Substitutions in a nanobody against the UPF0102 protein ENI15_06755

The target is the UPF0102 protein ENI15_06755, from unclassified Spirochaetota.

Target sequence: MNKSENKTGSKYSTGIYGEDKIVSYLKKRGWTILERNFRYQKKEVDIIASREDIIIFVEVKARNSNQFGRGFEAVDNHKKRHILSVARYYVEKYKLQNINIRFDVASIDCDVIRYIENAFQV

Starting nanobody, numbered sequentially along its chain: QVQLQESGGGLVQPGGSLRLSCAASGSTSNIITMGWYRQVPGKERELVATIQNDGDIFFADSARGRFTISRGNAKNTVYLQMNNLKPEDTAVYYCWSHSYYGNARTTWGQGTQVTVSS

In silico complex, binder last:
């Protein structure tokens, strides 16, 4: 009688599975997860987290995207601009002061997390 | 700003239990996460458990299954219930908080000693 045995979001969402692993990775290292899939004007950042005086904006690369390079590709300029736009908005919205901003990239390939701190700078 | 006051540490025999308390005061409405770290002399501080203001709880592998973390009724007090304590749990336990607005800030308590003697 369960009107919803449908778990399609959790069962078939490969991107969400990878994101969950990155979230656990960050939590183990003392990060507070502030936002997941945060959107501003149709621009999205996968994870926003903070620790001490640092706030990070993390892009999670999809595993198994038919790409070479294991998901370590540099973030292209268009995506950098989106992430920067979201970051600026976030900092102003919450009036963050005396904070170091960092942009990171993470991916999961065969259950191995590859995490790049400071993947690009402003 | 936020001030943290820990209590509940002490000496306990292996297999015993202790309950640590941490009371936050000051600018507590900005706190997003509270939790516990511990430190053995000569080693780096190690995360034990966290609880976020939305109720999300995280445990380090060393604590999972033996420890629980909870908030008091006023939400500004956090408890760490430690069961089945082992000599390896001997450390200074620090309450910790992370706040969001204005300055992103981490605040540490003074620490409370937990000693599990065999």
């Amino acid at each position: 009688m369960n009107k919803s045995e449908n778990k399609t979001g959790s069962k078939y969402s490969t991107g969400i599975y990878g994101e969950d692993k990155i979230v656990s990775y960050l939590k183990k290292r003392g990060w507070t997860i502030l936002e997941r899939n945060f959107r501003y004007q149709k621009k999205e950042v996968d994870i926003i987290a903070s620790r001490e005086d640092i706030i990070i904006f993390v892009e999670v690369k999809a595993r198994n995207s038919n790409q070479f390079g294991r998901g370590f590709e540099a973030v292209d300029n268009h995506k950098k601009r989106h992430i920067l736009s979201v970051a600026r908005y976030y900092v102003e919205k919450y009036k963050l002061q005396n904070i170091n901003i960092r942009f990171d990239v993470a991916s999961i390939d065969c259950d191995v997390i590859r995490y790049i701190e400071n993947a690009f700078q402003v | 700003q936020v001030q943290l006051q820990e209590s509940g540490g002490g000496l306990v025999q292996p297999g015993g239990s202790l309950r640590l308390s941490c009371a936050a005061s000051g600018s507590t409405s900005n706190i997003i996460t509270m939790g516990w770290y511990r430190q053995v002399p000569g080693k780096e501080r190690e995360l034990v458990a966290t609880i976020q203001n939305d109720g999300d709880i995280f445990f380090a592998d060393s604590a999972r299954g033996r420890f629980t973390i909870s908030r008091g009724n006023a939400k500004n007090t956090v408890y760490l219930q430690m069961n089945n304590l082992k000599p390896e749990d001997t450390a200074v336990y620090y309450c910790w908080s992370h706040s969001y607005y204005g300055n992103a800030r981490t605040t540490w308590g003074q620490g409370t000693q937990v000693t599990v003697s065999s």

Every structure and outcome here is a prediction drawn from a modelled interface, not a measurement.

1. What happens when the nanobody takes F58K, Y101M and N103Y together? It ranks far lower than the parent sequence, here the starting design. In the parent, Phe58 of CDR2 rests against the target's Lys27 and Lys28. In CDR3, Tyr101 grazes target Tyr94 and Asn103 hydrogen-bonds to target Asn98. The variant has no reliable pose. Putting a lysine beside the target's lysines may cause repulsion, but the three substitutions cannot be judged separately.

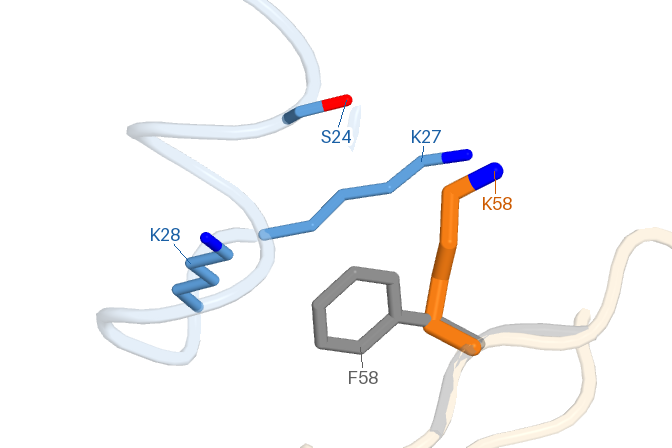
F58K laid onto the parent's pose near target Ser24, Lys27 and Lys28, with the old side chain gray, the new one orange and target residues blue. Each close-up shows one of several predicted models, with close polar atoms joined by dashes; a bond that most other predictions lack is treated as absent in the text.

2. How does the parent fare with I32V, F58G and Y100E? The modelled interface deteriorates sharply. The nanobody's Ile32, in CDR1, normally lies against target Thr32 and Leu34, and its Tyr100, in CDR3, also meets Leu34. This step shortens the isoleucine, deletes the ring at 58 and brings a charge to a nonpolar leucine. Any of these could explain why the variant cannot be placed with confidence.

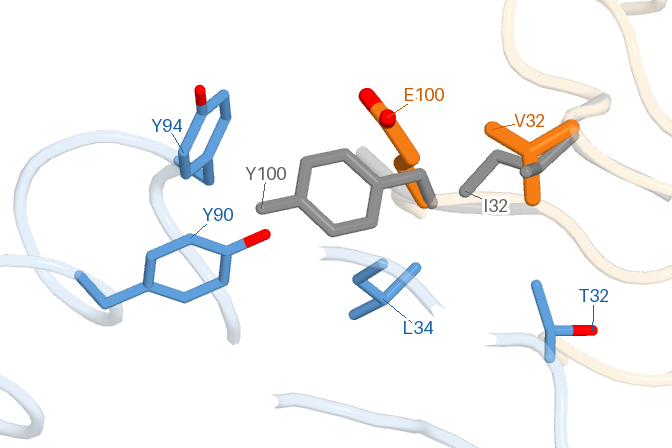
Y100E and I32V laid onto the parent's pose, with target Thr32, Leu34, Tyr90 and Tyr94.

3. Does reversing a charge in CDR3 with R105E matter? The variant ranks about level with the parent, which is kept. Arg105 only brushes the target's Glu52, and Glu105 does the same. Swapping a potential attraction for a potential repulsion has little effect, presumably because neither side chain engages the glutamate closely.

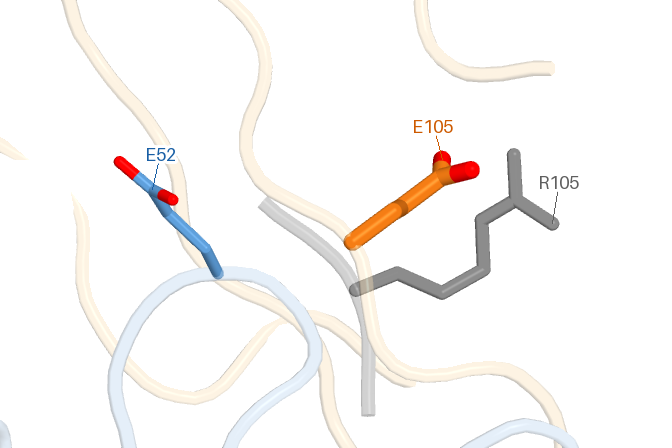
R105E beside target Glu52.

4. What comes of combining I32T, Y100E and A104G? The design ranks much lower, and no dependable pose emerges. The substitutions at 32 and 100 both put more polar groups where the nanobody meets target Leu34. Ala104 has only glancing contact with target Glu52, Asp53, Gln97 and Ile99, though glycine there could loosen CDR3. Y100E also appears in step 2, which makes it a suspect without isolating it.

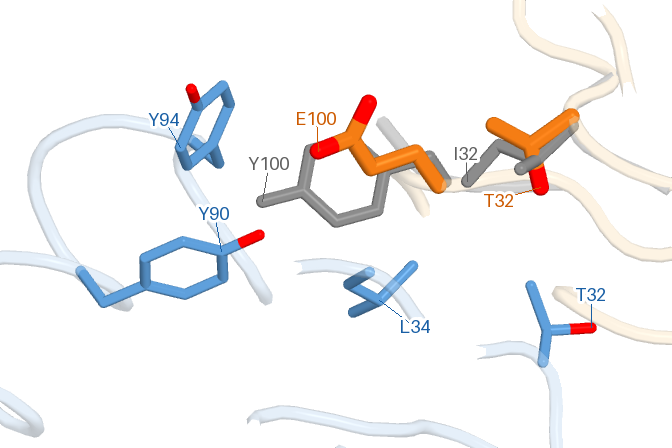
Y100E and I32T superimposed on the parent's pose, with target Thr32, Leu34, Tyr90 and Tyr94.

5. Where do T33A and Y101R leave the design? Its rank is essentially unchanged, and the parent stays. The nanobody's Thr33, in CDR1, hydrogen-bonds to target Thr32. Alanine gives up that bond but packs against the same residue, as the nanobody's Gln52 now does too. Arg101 leans on target Tyr94, which Tyr101 hardly reached. Either the gains offset the loss or none of these contacts counts for much.

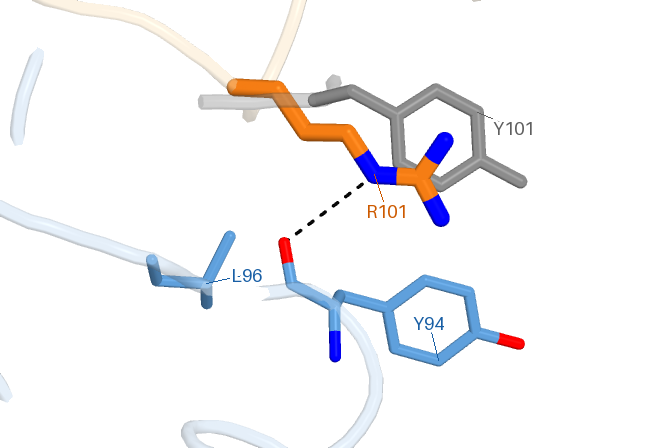
Y101R with target Tyr94 and Leu96.

6. What do F58L and Y100R do as a pair? They send the design far down the ranking, without a trustworthy pose. Leucine keeps position 58 hydrophobic but lacks the flat ring that lies against target Lys27 and Lys28. Arginine brings a positive charge to the spot beside target Leu34. Both changes plausibly spoil packing, and their shares are unknown.

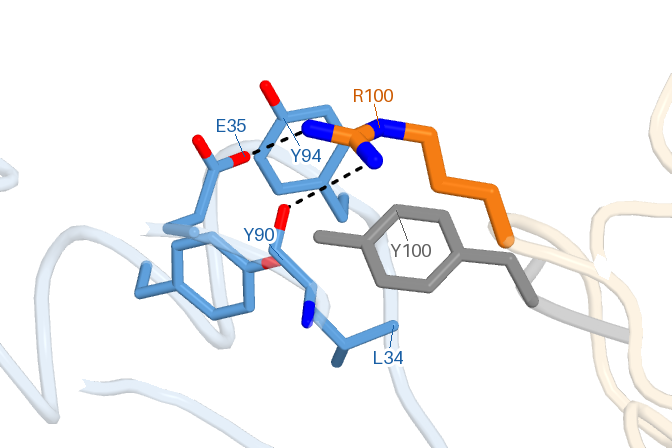
Y100R with target Leu34, Glu35, Tyr90 and Tyr94.

7. How does CDR2 respond to D56L and F58W? The modelled interface deteriorates severely. The parent's Asp56 forms a salt bridge with target Lys27, which leucine cannot make. Tryptophan keeps position 58 aromatic but needs more room against the same helix. With no credible pose to inspect, the lost charge and the added bulk both remain possible causes.

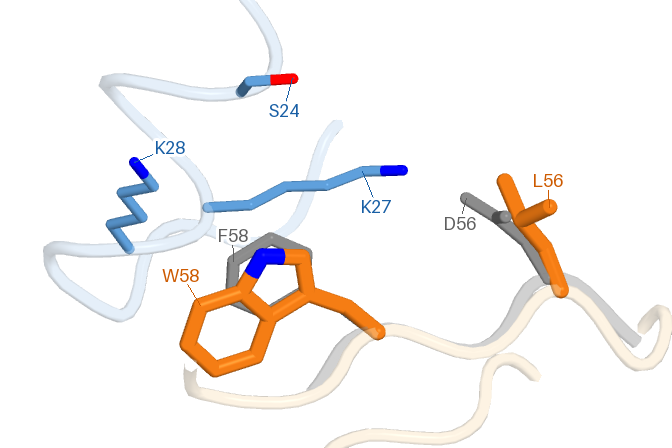
F58W and D56L laid onto the parent's pose, near target Ser24, Lys27 and Lys28.

8. What follows from T33L, H98W and Y101L? This variant ranks far lower and has no convincing placement. The nanobody's His98, in CDR3, nestles against target Thr32, Ser50, Arg51 and Glu52, with a hydrogen bond to Ser50. Tryptophan may be too large for that polar niche. Leucine at 33 also removes the hydroxyl that bonds to target Thr32, while leucine at 101 replaces a residue that is scarcely in contact.

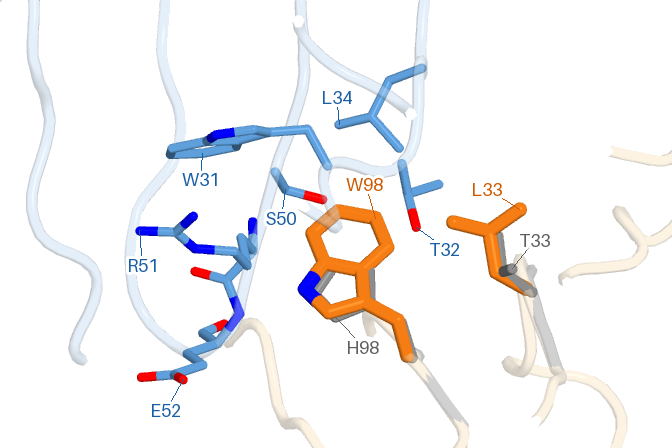
H98W and T33L overlaid on the parent's pose, with target Trp31, Thr32, Leu34, Ser50, Arg51 and Glu52.

9. What about D56E on its own? The design ranks far lower, and its pose becomes uncertain. Here the cause is a single substitution that keeps the negative charge and adds just one methylene. The salt bridge to target Lys27, or the shape of CDR2 around it, seems to depend on aspartate's shorter reach. A matching charge is not enough.

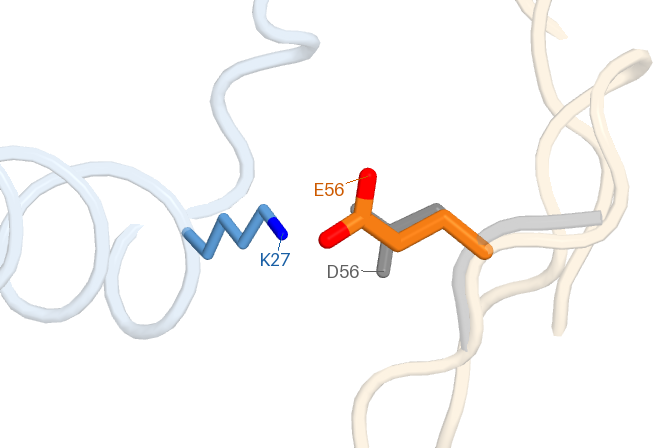
D56E laid onto the parent's pose beside target Lys27.

10. What is the effect of Q52S, G102T and N103S? The modelled interface deteriorates greatly, leaving no reliable pose. In the parent, Gln52 of CDR2 skims target Lys27, Thr32 and Ile33. Gly102 makes a backbone-to-backbone hydrogen bond with target Gln97, and Asn103 bonds to target Asn98. The serines may fall short of these partners, or the branched threonine may distort the loop, but this step cannot say which.

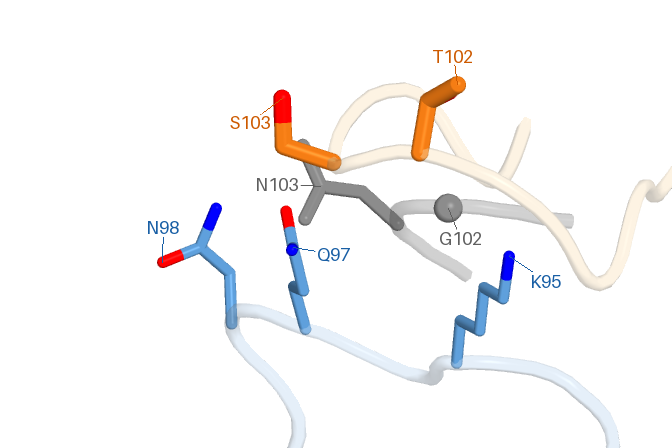
G102T and N103S with target Lys95, Gln97 and Asn98.

11. How do F58Q and W96L turn out? The variant ranks well below the parent, by a wide margin, and cannot be positioned confidently. Glutamine offers a flexible, polar chain where phenylalanine offers a flat face to target Lys27 and Lys28. The nanobody's Trp96 makes only faint contact with target Gly30 and Thr32, so any harm from replacing it might come through the support it gives CDR3.

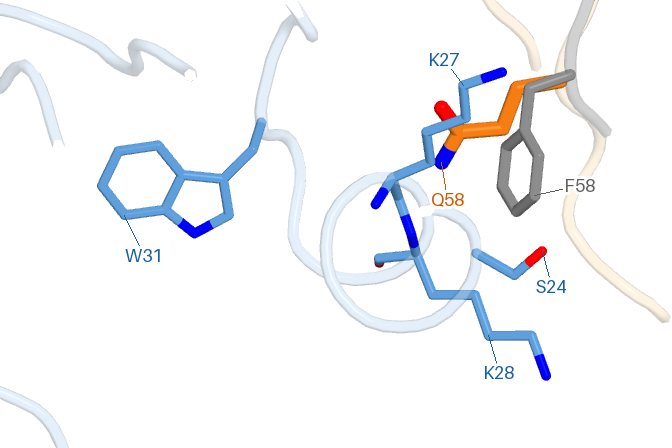
F58Q superimposed on the parent's pose, with target Ser24, Lys27, Lys28 and Trp31.

12. What does Y100F do by itself? The modelled interface improves greatly, and this variant becomes the parent sequence. Tyr100 packs only against target Leu34, whereas Phe100 also reaches Ser50, Ile55, Tyr90 and Leu96. The nanobody's Arg105 gains a backbone-to-backbone hydrogen bond with target Glu52 as well. The two rings differ by a hydroxyl, which is costly to bury without a partner. Removing it probably lets the ring settle into this largely hydrophobic pocket.

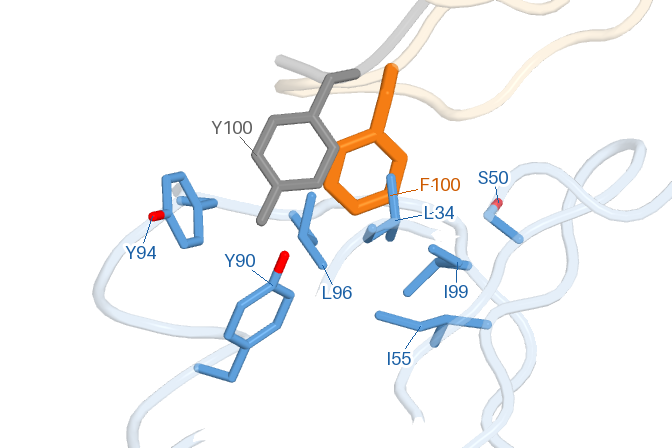
Y100F among target Leu34, Ser50, Ile55, Tyr90, Tyr94, Leu96 and Ile99.

13. How does the new parent take F58Y and F100Y? It ranks far lower. Tyr58 still lies against target Lys27 and Lys28, and the nanobody's Ile32 picks up contact with target Leu34. Tyr100 touches target Leu34, Tyr94 and Leu96 but loses Ser50, Ile55 and Tyr90. Given step 12, the restored hydroxyl at 100 is the likely cause, and the effect of Tyr58 is unresolved.

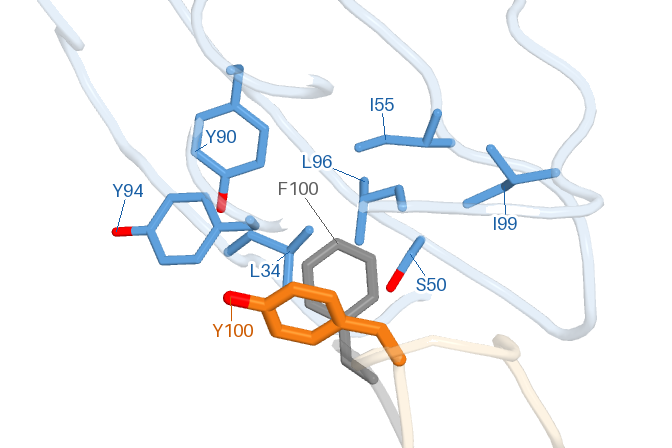
F100Y with target Leu34, Ser50, Ile55, Tyr90, Tyr94, Leu96 and Ile99.

14. What happens with T33A and Y101G? The design ranks higher, and both substitutions are carried forward. Ala33 loses the hydrogen bond to target Thr32 but stays packed against it, joined by the nanobody's Gln52. Gly101 gives up the tyrosine's packing on target Tyr94, and Ala104 draws away from target Ile99, while Gly102 gains a backbone hydrogen bond to target Lys95. A more flexible CDR3 may fit its backbone to the target better, although neither substitution is tested alone.

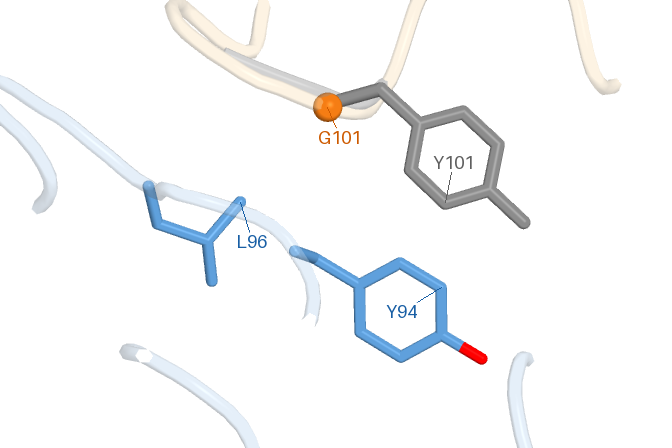
Y101G near target Tyr94 and Leu96.

15. Where does the design land with F58A, H98Q and F100V? It ranks far below the parent, with no dependable pose. Alanine removes the ring that meets the target's lysines. Glutamine replaces a histidine that now hydrogen-bonds to target Thr32, Ser50 and the Glu52 backbone. Valine is hydrophobic but probably too small to fill the pocket around Phe100. With three central contacts altered at once, the loss cannot be pinned on one.

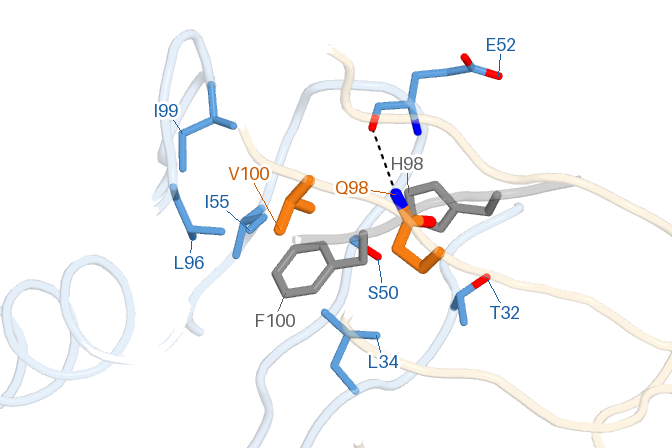
F100V and H98Q with target Thr32, Leu34, Ser50, Glu52, Ile55, Leu96 and Ile99.

16. What results from pairing F100Y with T106W? The modelled interface deteriorates heavily. Tyr100 keeps target Leu34, Tyr90, Tyr94 and Leu96 but again misses Ser50 and Ile55. Trp106, in CDR3, lies against target Arg51 and Glu52, without the hydrogen bond that Thr106 makes to the Glu52 backbone. The nanobody's Gly102 also loses a backbone bond to target Tyr94. The pattern again suggests a poor fit for the tyrosine hydroxyl, and tryptophan may add to the cost.

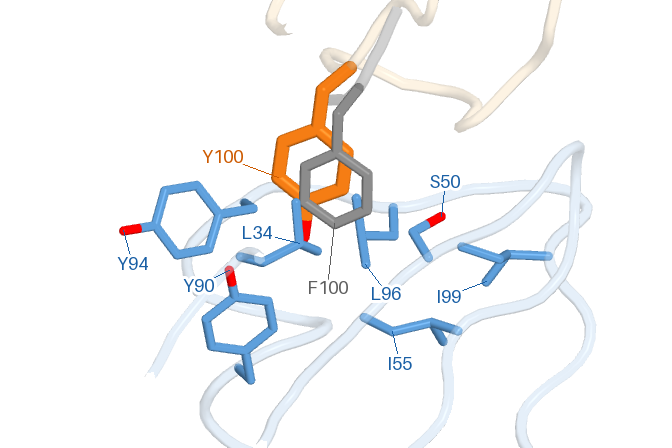
F100Y alongside target Leu34, Ser50, Ile55, Tyr90, Tyr94, Leu96 and Ile99.

17. How do F58D and A104L compare with the parent? Together they rank much lower. Asp58 keeps contact with target Lys27 but not Lys28, despite its complementary charge. Leu104 packs widely, against target Ser50, Asp53, Ile54, Ile55 and Ile99. Meanwhile the nanobody's Phe100 loses Ser50 and Ile55, and Gly102 loses its backbone bond to target Lys95. The leucine appears to compete with Phe100 for space, though the missing ring at 58 may matter just as much.

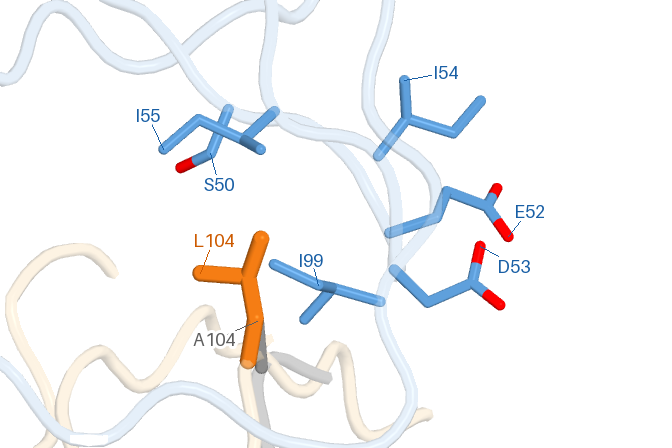
A104L with target Ser50, Glu52, Asp53, Ile54, Ile55 and Ile99.

18. What do A33T, G102R and T106D bring? The modelled interface improves, and all three pass into the parent sequence. Thr33 restores the hydrogen bond to target Thr32, and the nanobody's Phe58 now reaches target Ser24. Arg102 keeps the backbone bond to target Gln97 but not those to Tyr94 and Lys95. Asp106 retains the bond to the target's Glu52 backbone, while placing a like charge near that glutamate. These mixed changes do not clearly explain the gain.

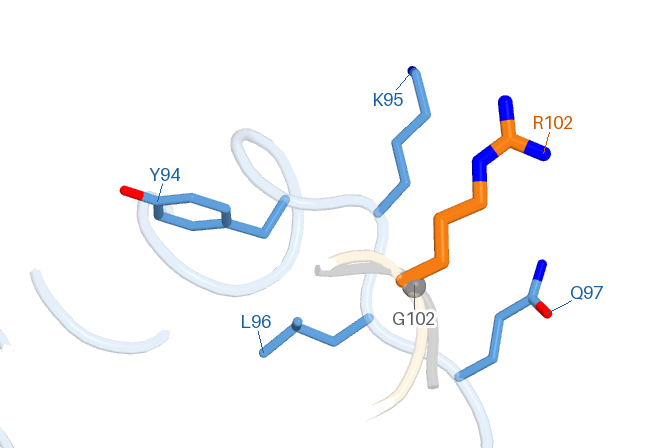
G102R with target Tyr94, Lys95, Leu96 and Gln97.

19. Does N103L shift the ranking? It stays about the same, and the parent is retained. By now the nanobody's Asn103 only grazes target Gln97 and Asn98, having lost the hydrogen bond it made at the start. Leu103 packs against Gln97 to no evident benefit, which suggests a tolerant position at the edge of the interface.

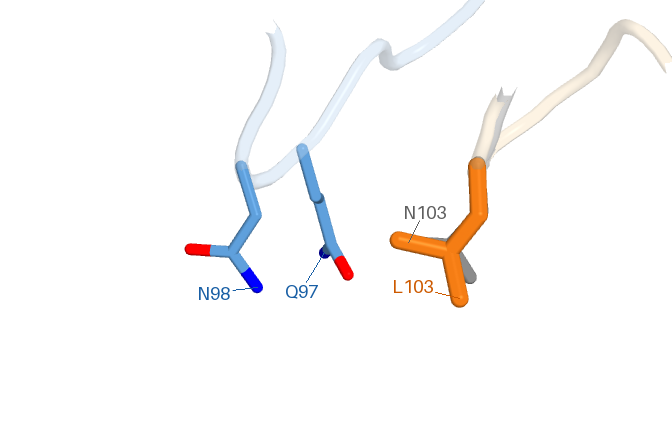
N103L beside target Gln97 and Asn98.

The best design overall is the one from step 18. It ranks far higher than the starting nanobody, and its interface is predicted with confidence. It carries Y100F, Y101G, G102R and T106D, with position 33 back at threonine.

Final sequence: QVQLQESGGGLVQPGGSLRLSCAASGSTSNIITMGWYRQVPGKERELVATIQNDGDIFFADSARGRFTISRGNAKNTVYLQMNNLKPEDTAVYYCWSHSFGRNARDTWGQGTQVTVSS

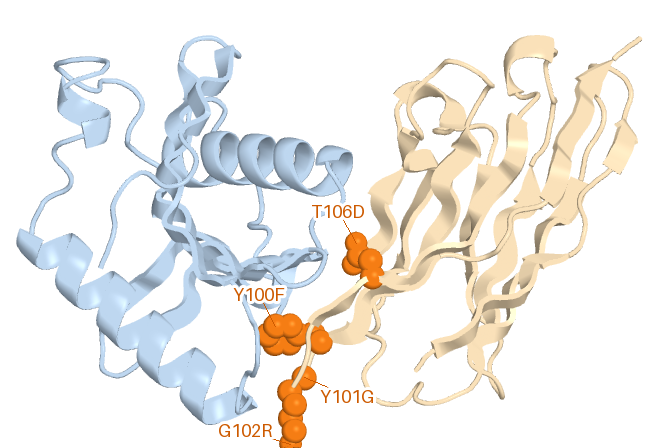
The final complex, with the target pale blue, the nanobody pale orange and the side chains that differ from the start shown as orange spheres.

So what does this target want from a binder? Above all, the predictions favor phenylalanine at nanobody position 100, in the pocket formed by target Leu34, Ser50, Ile55, Tyr90, Tyr94 and Leu96. Tyrosine there ranks far lower, as do the combinations containing glutamate, arginine or valine. Keeping nanobody position 104 small appears to leave the ring the room it needs.

At the target's helix, the predictions favor Asp56 in CDR2 for the salt bridge to Lys27, where even glutamate is a poor replacement. Beside it they favor Phe58, against target Ser24, Lys27 and Lys28. Every variant that changes this ring ranks far lower, though each has other substitutions too. The same caveat applies to the nanobody's His98, which bonds to target Ser50, and to its Ile32, which lies against target Thr32.

Around these anchors, the favored design uses CDR3 to hydrogen-bond with the backbone of target Gln97 and Glu52, with a flexible glycine at 101 and a short polar residue at 106. Nanobody position 33 accommodates threonine or alanine, and the single substitutions at 103 and 105 make little difference. The changes to avoid, by these predictions, are a hydroxyl or charge in the hydrophobic pocket, bulk that crowds it, and any disturbance of the aspartate and phenylalanine facing the target's lysines.